Redesigning a minibinder for a Proteus mirabilis TetR/AcrR regulator

The target is a TetR/AcrR family transcriptional regulator from Proteus mirabilis.

Target sequence: MRECYLLQVKHAVQKLDEVPTYDDKWQELTALFSLCVDHIYQCKNELIPLQEVISVLGWKEWEEIDANILIPRIQHCVDILFAEKQICAYSPAIVVNLIYGFITHIAINLKNEASLPKEACSDFKAIFADFLIGVKQASPQRHHHMA

Starting binder: GEEREREVRDRLFDRFLSMAEDLKKVAERFRRRGTPHSRAALRFGKEFARFSARAVLPFLSPEQRERALRALEEVLS

Folding the sequences together gives this model.
Amino acid sequence: MRECYLLQVKHAVQKLDEVPTYDDKWQELTALFSLCVDHIYQCKNELIPLQEVISVLGWKEWEEIDANILIPRIQHCVDILFAEKQICAYSPAIVVNLIYGFITHIAINLKNEASLPKEACSDFKAIFADFLIGVKQASPQRHHHMA
Amino acid sequence: GEEREREVRDRLFDRFLSMAEDLKKVAERFRRRGTPHSRAALRFGKEFARFSARAVLPFLSPEQRERALRALEEVLS
């Protein structure tokens, strides 16, 4: 029983390692999110729901995975975008927390089949792209600043 | 056991409130910018707040559920 949950956790970690590093960190964030959502939907009937995994393994073990693998990967991309001034108006911590929240809440909702229809995978990816565009610093047009 | 189930419930609640608070801050900035991309991002934030609430509400205690719904209302307003 515990061994099945540990194998699922190991597999999820392995999936995160499959996301390549990109020079364009917007593309890397998009690839990371897409892979997470694809994994959730591909395996939704076979995956043990996140809350159930945590109840068996314990919160501490799950937090170490998030804190050591998922969150640092998101943080790295966001920090680079902030340093490159592609994110200016929003603190990196807030952006990271929201991206992490999007992924985890989709994963929690695995058992609610009515809430996760077949088309939802494409919808989440499109919605996430809209979010990233909204966070992205608009290129300052010289005419805006000269007015 | 029961202790772990309560811990999971409390952590899901805390993560939702943390996300809702941060989403509220970001939503205010999206609203003030008023560009087409900011409006799309605002719409997303509101829809995702609703989705996230639906994802966690079934696992929350009645008291936590009421607090989560209040936090959601603040994001949506």

The structures here are computed, not measured, and every verdict on binding is also a calculation, drawn from how a structure prediction model scored the interface.

1. The first variant carries F30N, near the end of the binder's first helix. With F30N in place, the binder is predicted to outperform the starting design by a wide margin, so N30 is carried forward. F30 lies against the target's Y90, G134 and V135. N30 gives up the last two but forms a hydrogen bond to Y90. A likely reason is that asparagine can offer Y90 a polar partner, which phenylalanine cannot. Nearby, the binder's R15 also switches its hydrogen bond from the target's Y100 to N97.

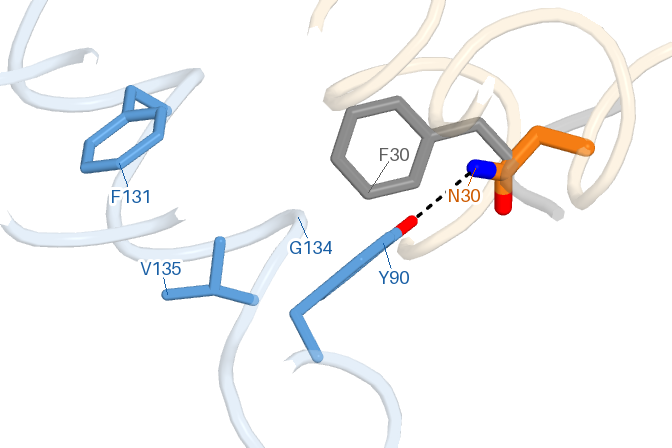
Close-up of F30N, with the old side chain in gray, the new one in orange and the target's Y90, F131, G134 and V135 in blue. These views use one predicted model apiece and draw its polar contacts as dashes; the text counts only contacts that most of the models share.

2. Next come S52T and F59Y together, both in the binder's second helix. Predicted binding to the target is what is examined for this variant, and the result is a large loss relative to the working design, which stays as it was. S52 hydrogen-bonds to the target's H105; T52 still touches H105 but without that bond. F59 rests on Q51 and I108, whereas Y59 has only marginal contact with Q51 and N112. The added hydroxyl may suit greasy I108 poorly, though the two edits cannot be separated.

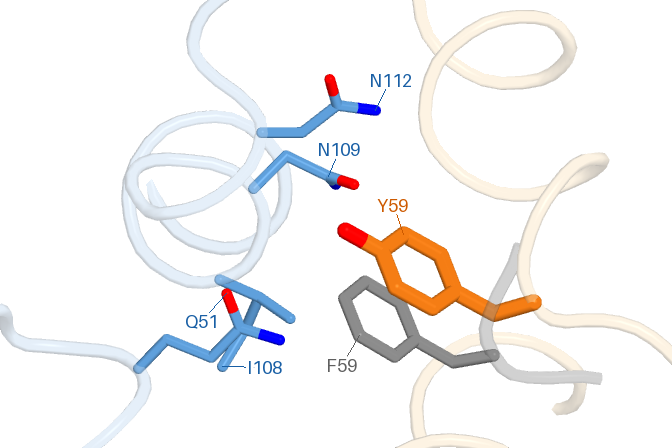
Close-up of F59Y beside the target's Q51, I108, N109 and N112.

3. This variant pairs R29K in the first helix with F51Y in the second. Per the model, the pair probably does not alter affinity for the target, and neither edit is kept. K29 still lies against the target's Y90 and also reaches A89. Y51 keeps F51's contacts with F102, H105, I106 and F124, and adds a hydrogen bond to N109. Elsewhere, R15 loses its hydrogen bond to N97, which may offset that gain. Tyrosine stays aromatic, so it plausibly fills much the same role.

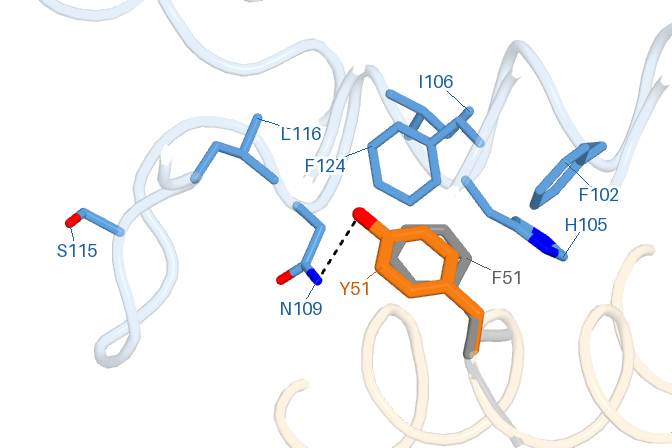
Close-up of F51Y among the target's F102, H105, I106, N109, S115, L116 and F124.

4. L12H changes a single residue in the first helix. Introducing L12H into the binder sharply decreases its predicted affinity for the target, and L12 is retained. L12 nestles against the target's W59 and I108, an oily pairing. With histidine, the model no longer settles on a trustworthy placement of the binder, so there are no new contacts to read. The simplest inference is that a polar ring is a poor replacement for leucine between these two hydrophobic neighbors.

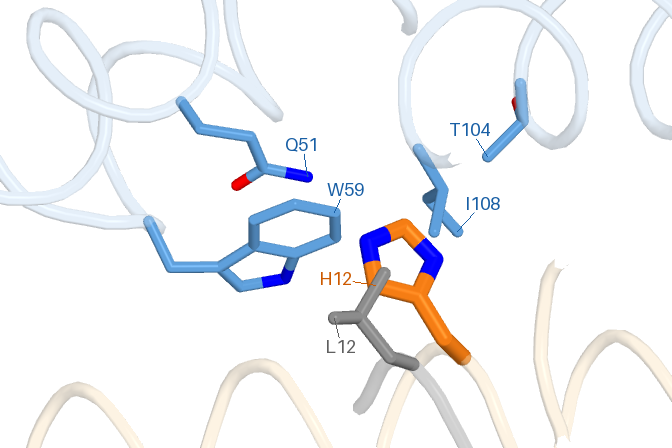
Close-up of L12H near the target's Q51, W59, T104 and I108.

5. S18N and V26N are both in the first helix. Benchmarked against the working design, this variant ranks far lower for predicted binding, and neither edit is carried forward. S18 hydrogen-bonds to the target's N97, while V26 packs against Y90. The model gives no reliable placement for the double variant, so the fate of those contacts is unknown. Asparagine is larger than serine and more polar than valine, and either change could be disruptive; the pair does not show which matters.

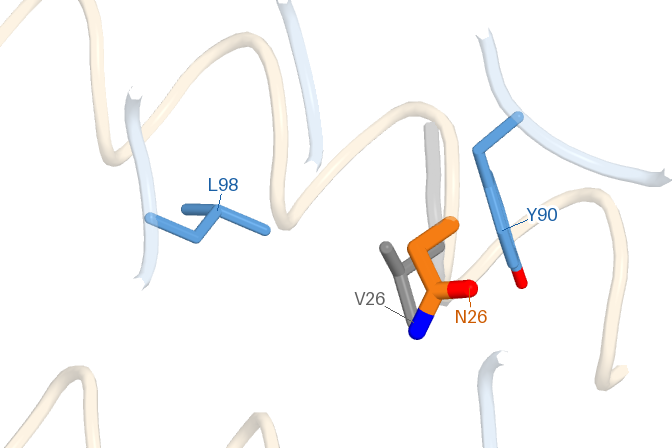
Close-up of V26N, with the variant laid onto the earlier design's pose, near the target's Y90 and L98.

6. V56T is a near same-size swap in the second helix. It appears to have no effect on predicted binding to the target, and V56 stays. V56 touches the target's H105. T56 keeps that contact and adds hydrogen bonds to H105 and N109, as its hydroxyl allows. Meanwhile, other binder residues lose contacts: H37 with K136, F51 with F102, and F59 with I108. Those losses may cancel the new bonds.

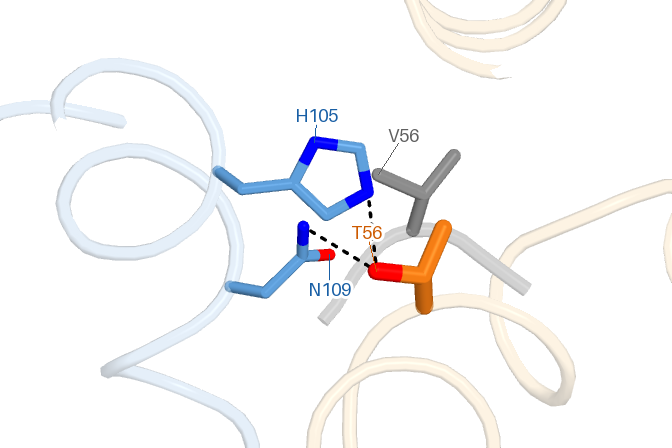
Close-up of V56T beside the target's H105 and N109.

7. R11E and L12I are neighbors in the first helix. With both in place, the binder is predicted to match the working design, which remains unchanged. R11 forms a salt bridge with the target's E63 and lies against W59. E11 keeps W59 but, being negative itself, cannot pair with E63. I12 has only a light hold on Q51 and I108, and R15's hydrogen bond to N97 disappears. V8 gains contact with Q51, but the contacts do not clearly explain why the score holds up.

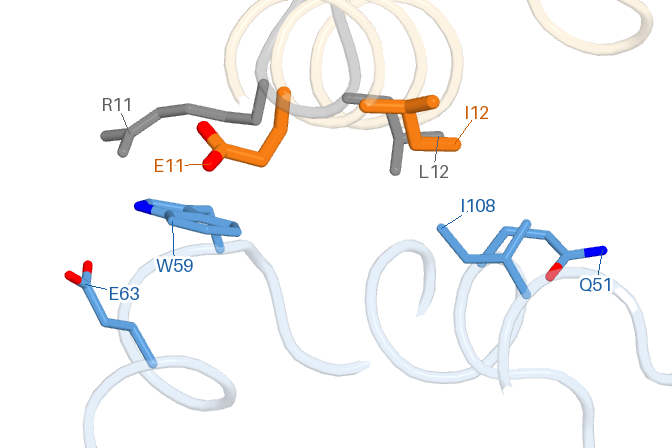
Close-up of R11E and L12I near the target's Q51, W59, E63 and I108.

8. R11H is now tried with D22L, also in the first helix. Predicted binding is again the question, and the result is a large loss relative to the working design, so both residues revert. D22 hydrogen-bonds to the target's N97 and packs against I94 and L98. Leucine could suit the two hydrophobic residues but cannot make a side-chain hydrogen bond to N97. That may be costly, but the model finds no dependable placement for this variant, and R11H changed at the same time.

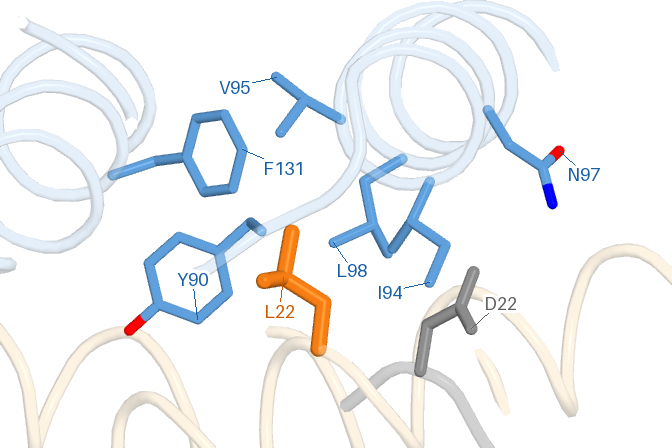
Close-up of D22L among the target's Y90, I94, V95, N97, L98 and F131.

9. R11H returns, this time with L23I. Per the model, the pair probably lowers affinity for the target, and the working design stands. H11 touches both W59 and E63 on the target but lacks R11's salt bridge to E63. I23 still sits on L98, as L23 does, while the binder's L12 loses its contact with W59. That last loss may contribute. The missing salt bridge alone is a weak explanation, since R11E also lacked it without a predicted penalty.

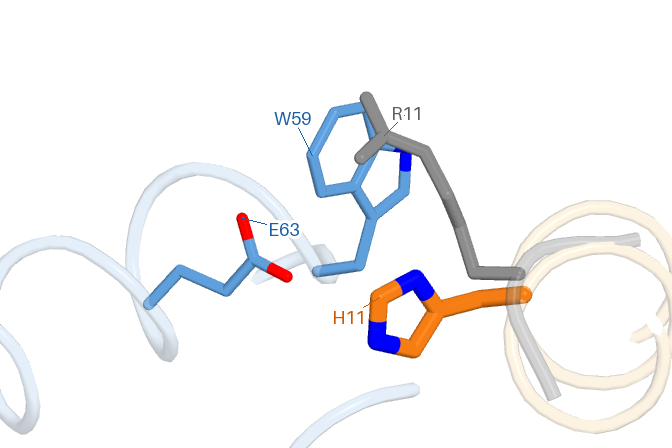
Close-up of R11H beside the target's W59 and E63.

10. A41S adds one hydroxyl in the second helix. Introducing A41S into the binder greatly decreases its predicted affinity for the target, and A41 is kept. Both alanine and serine touch the target's G134, so the local contact hardly changes. Farther away, R15 loses its hydrogen bond to N97 and E47 loses its contact with I127. Serine's added polarity may be unwelcome here, but the contacts do not fully account for so large a drop.

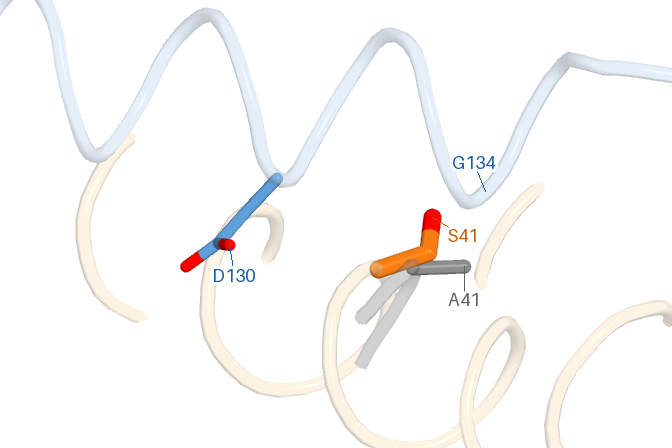
Close-up of A41S near the target's D130 and G134.

11. H37Q and E47R are both in the second helix. Benchmarked against the working design, this variant ranks higher for predicted binding, and both edits are carried forward. H37 packs against the target's I133, K136 and A138; Q37 meets them, and G134, only lightly. R47 keeps E47's contact with I127. R15 also loses its hydrogen bond to N97. On contacts alone this looks like a step backward, so they do not explain the gain, nor show which edit supplies it.

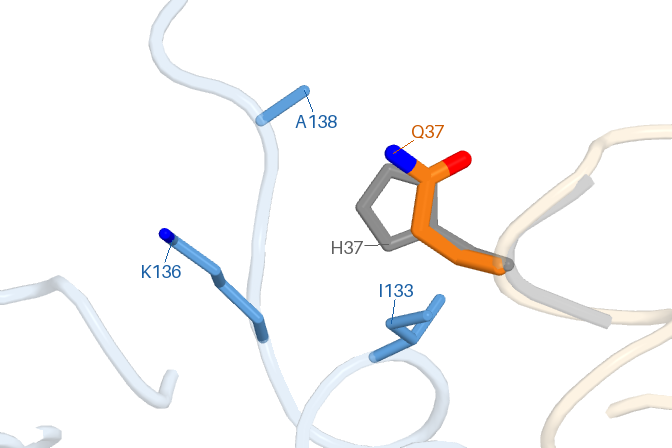
Close-up of H37Q beside the target's I133, K136 and A138.

12. L12Y and N30D are both in the first helix. Together they appear to impair predicted binding to the target severely, and the working design keeps L12 and N30. L12 packs against the target's W59 and I108, while N30 hydrogen-bonds to Y90. The model offers no credible placement for the variant, so replacement contacts cannot be described. Tyrosine is bulkier and more polar than leucine, and aspartate brings a negative charge; either could be at fault.

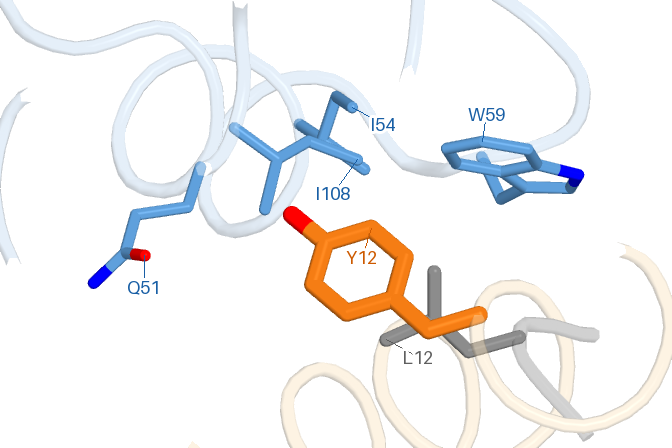
Close-up of L12Y near the target's Q51, I54, W59 and I108.

13. M19V in the first helix joins A41M in the second. With both in place, the binder is predicted to outperform the working design, and both are carried forward. V19 trades M19's contacts with the target's G101 and F102 for one with H105. M41 reaches much farther than A41, which touches only G134: it also meets Y90, F131 and V135. The longer hydrophobic side chain plausibly helps by covering more of this surface, though the pair does not isolate its share.

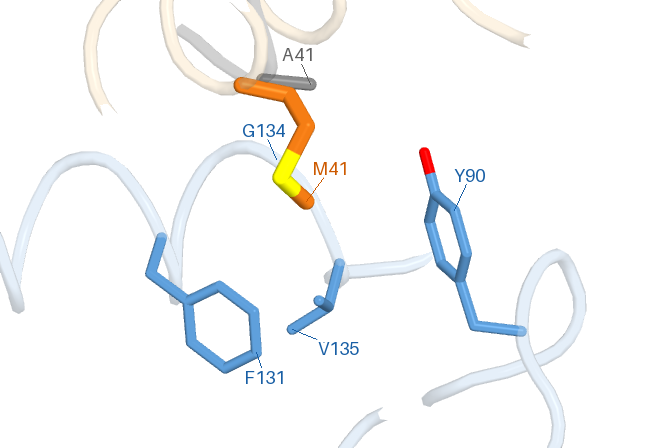
Close-up of A41M among the target's Y90, F131, G134 and V135.

14. S18D in the first helix is paired with R47E, which restores the starting residue at position 47. Predicted binding is at parity with the working design, and neither edit is kept. S18 hydrogen-bonds to the target's N97 through both its side chain and its backbone. D18 keeps only the side-chain bond, and E47 still touches I127, as R47 does. Aspartate can plausibly stand in for serine as N97's polar partner.

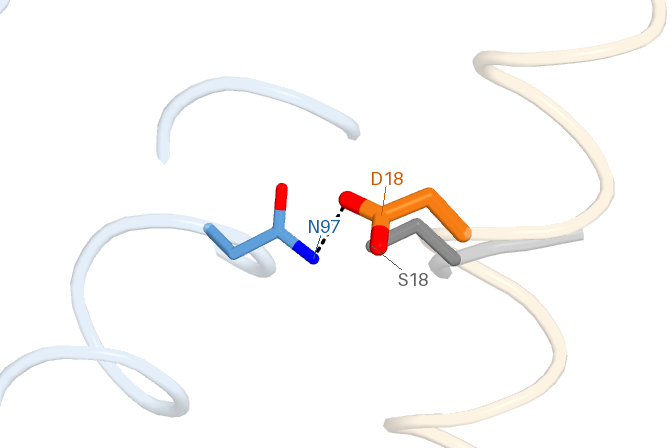
Close-up of S18D beside the target's N97.

15. D22E lengthens an acid in the first helix, and A55E introduces one in the second. Per the model, the pair probably lowers affinity for the target, and both are dropped. D22 hydrogen-bonds to the target's N97 and touches I94 and L98; E22 retains only L98. E55 swaps A55's packing on N109 for a hydrogen bond to it. S18 also loses its bonds to N97. The longer acid may fit N97 less well, but A55E could share the blame.

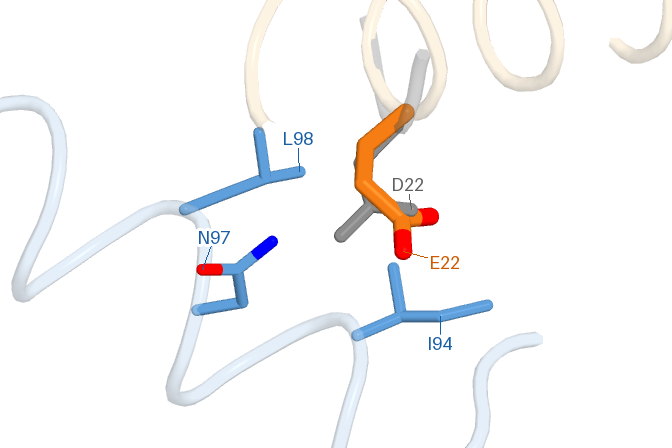
Close-up of D22E near the target's I94, N97 and L98.

16. F44Y adds a hydroxyl to a second-helix ring. Introducing F44Y into the binder leaves its predicted affinity for the target essentially unchanged, and F44 stays. Both side chains lie against the target's I127, D130 and F131. Since tyrosine keeps the aromatic ring, it plausibly preserves most of what phenylalanine contributes.

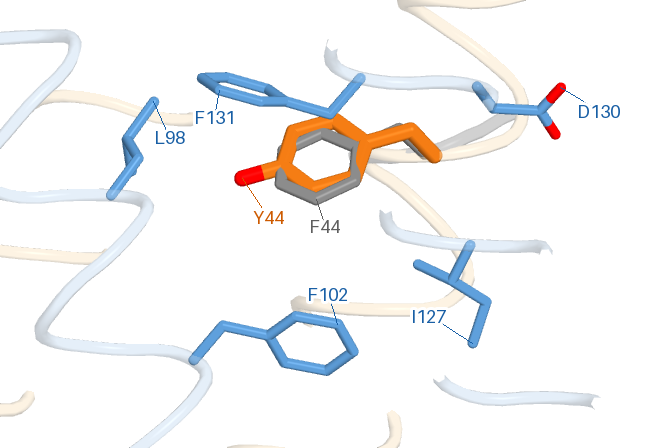
Close-up of F44Y among the target's L98, F102, I127, D130 and F131.

17. V8I in the first helix is combined with M41I in the second. Benchmarked against the working design, this variant ranks about equally for predicted binding, and the working design is retained. I8 grazes the target's I54 and S55, where V8 packs on I54. I41 holds on to Y90, F131 and G134 but loses M41's contact with V135. Isoleucine is still hydrophobic, which may be why position 41 tolerates it.

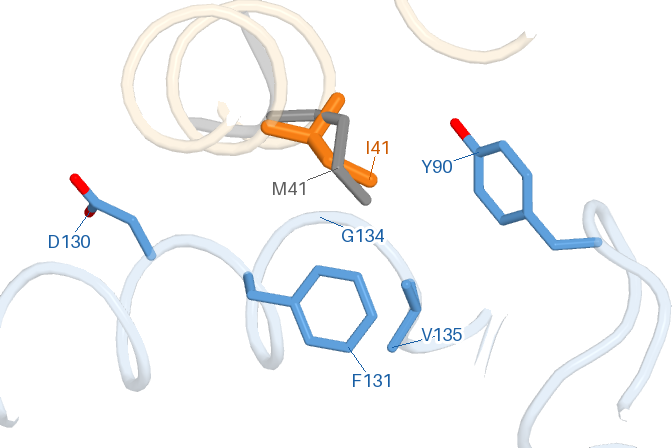
Close-up of M41I near the target's Y90, D130, F131, G134 and V135.

18. R11F replaces a charged side chain in the first helix with an aromatic one. It appears to have no effect on predicted binding to the target, and R11 remains. R11 packs on the target's W59 and pairs with E63. F11 gives up the salt bridge, keeps W59 and adds I54. That extra hydrophobic contact may make up for the lost charge pairing.

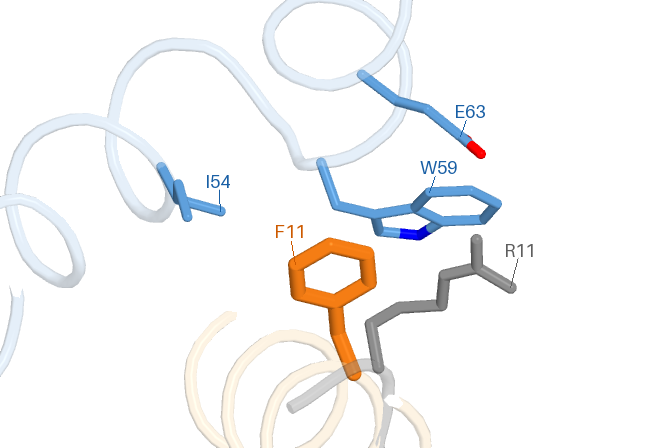
Close-up of R11F beside the target's I54, W59 and E63.

19. F44Y returns alongside R43E, its neighbor in the second helix. With both in place, the binder is predicted to underperform the working design, and neither is kept. R43 forms a salt bridge with the target's D130; E43 makes no lasting contact with the target. Y44 now touches only D130, losing I127 and F131. F44Y alone came out about even, so suspicion falls on R43E, which places a negative charge where the target is also negative.

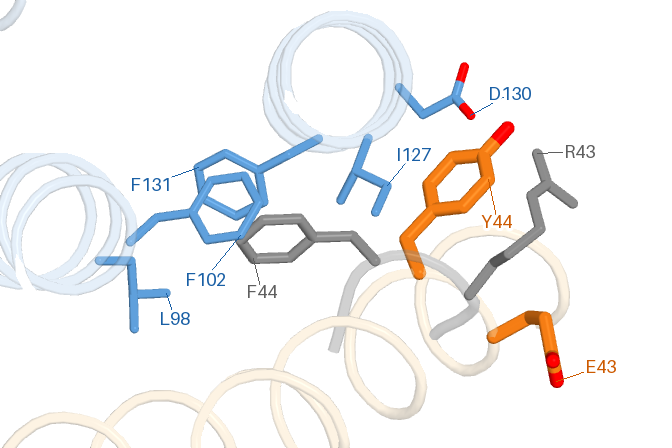
Close-up of F44Y and R43E near the target's L98, F102, I127, D130 and F131.

The best design overall is the one that emerged from the M19V and A41M variant. It differs from the start by F30N, H37Q, E47R, M19V and A41M, and is predicted to bind far better than the starting design.

Final binder: GEEREREVRDRLFDRFLSVAEDLKKVAERNRRRGTPQSRAMLRFGKRFARFSARAVLPFLSPEQRERALRALEEVLS

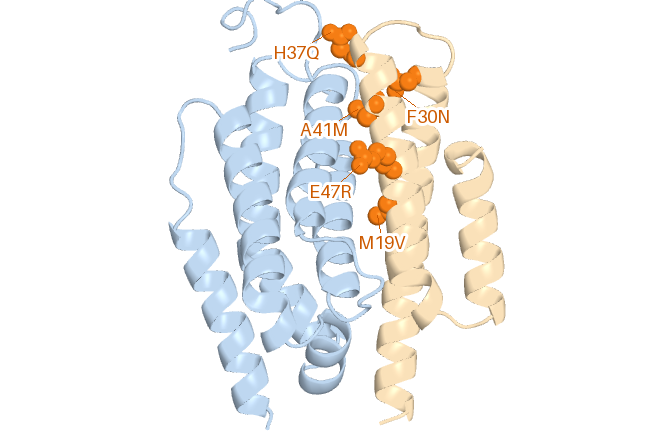
The whole final complex, with the target in pale blue, the binder in pale orange and the side chains that differ from the start as orange spheres.

What this target wants from a binder

The predictions favor two helices that combine hydrophobic packing with a few well-placed polar partners. In the first helix, position 12 faces the target's W59 and I108 and favors leucine: histidine alone is heavily penalized, tyrosine fails in a pair, and isoleucine is tolerated in another. Position 30 favors asparagine, which hydrogen-bonds to Y90.

The target's N97 wants polar company. S18 and D22 both bond to it, and aspartate at 18 is tolerated in a pair. Both replacements for D22 appear in losing pairs, so keeping that aspartate is the cautious choice. Position 11 is more forgiving: phenylalanine holds level, as does glutamate in a pair, so contact with W59 may matter more than the salt bridge to E63. Histidine there appears only in losing pairs.

In the second helix, position 41 faces Y90, F131, G134 and V135 and favors a sizable hydrophobic side chain. Methionine is part of a winning pair, isoleucine of an even one, and serine alone does badly. Positions 44 and 51 suit aromatic rings, with tyrosine roughly as good as phenylalanine when nothing else nearby is disturbed. Position 59 probably prefers phenylalanine against I108, and position 43 a positive charge opposite D130, although both lessons rest on paired edits.

What the predictions advise against is polarity at positions 12 and 41, and probably negative charge facing D130. The benefit of H37Q with E47R remains unexplained, so it is better treated as a result than as a rule.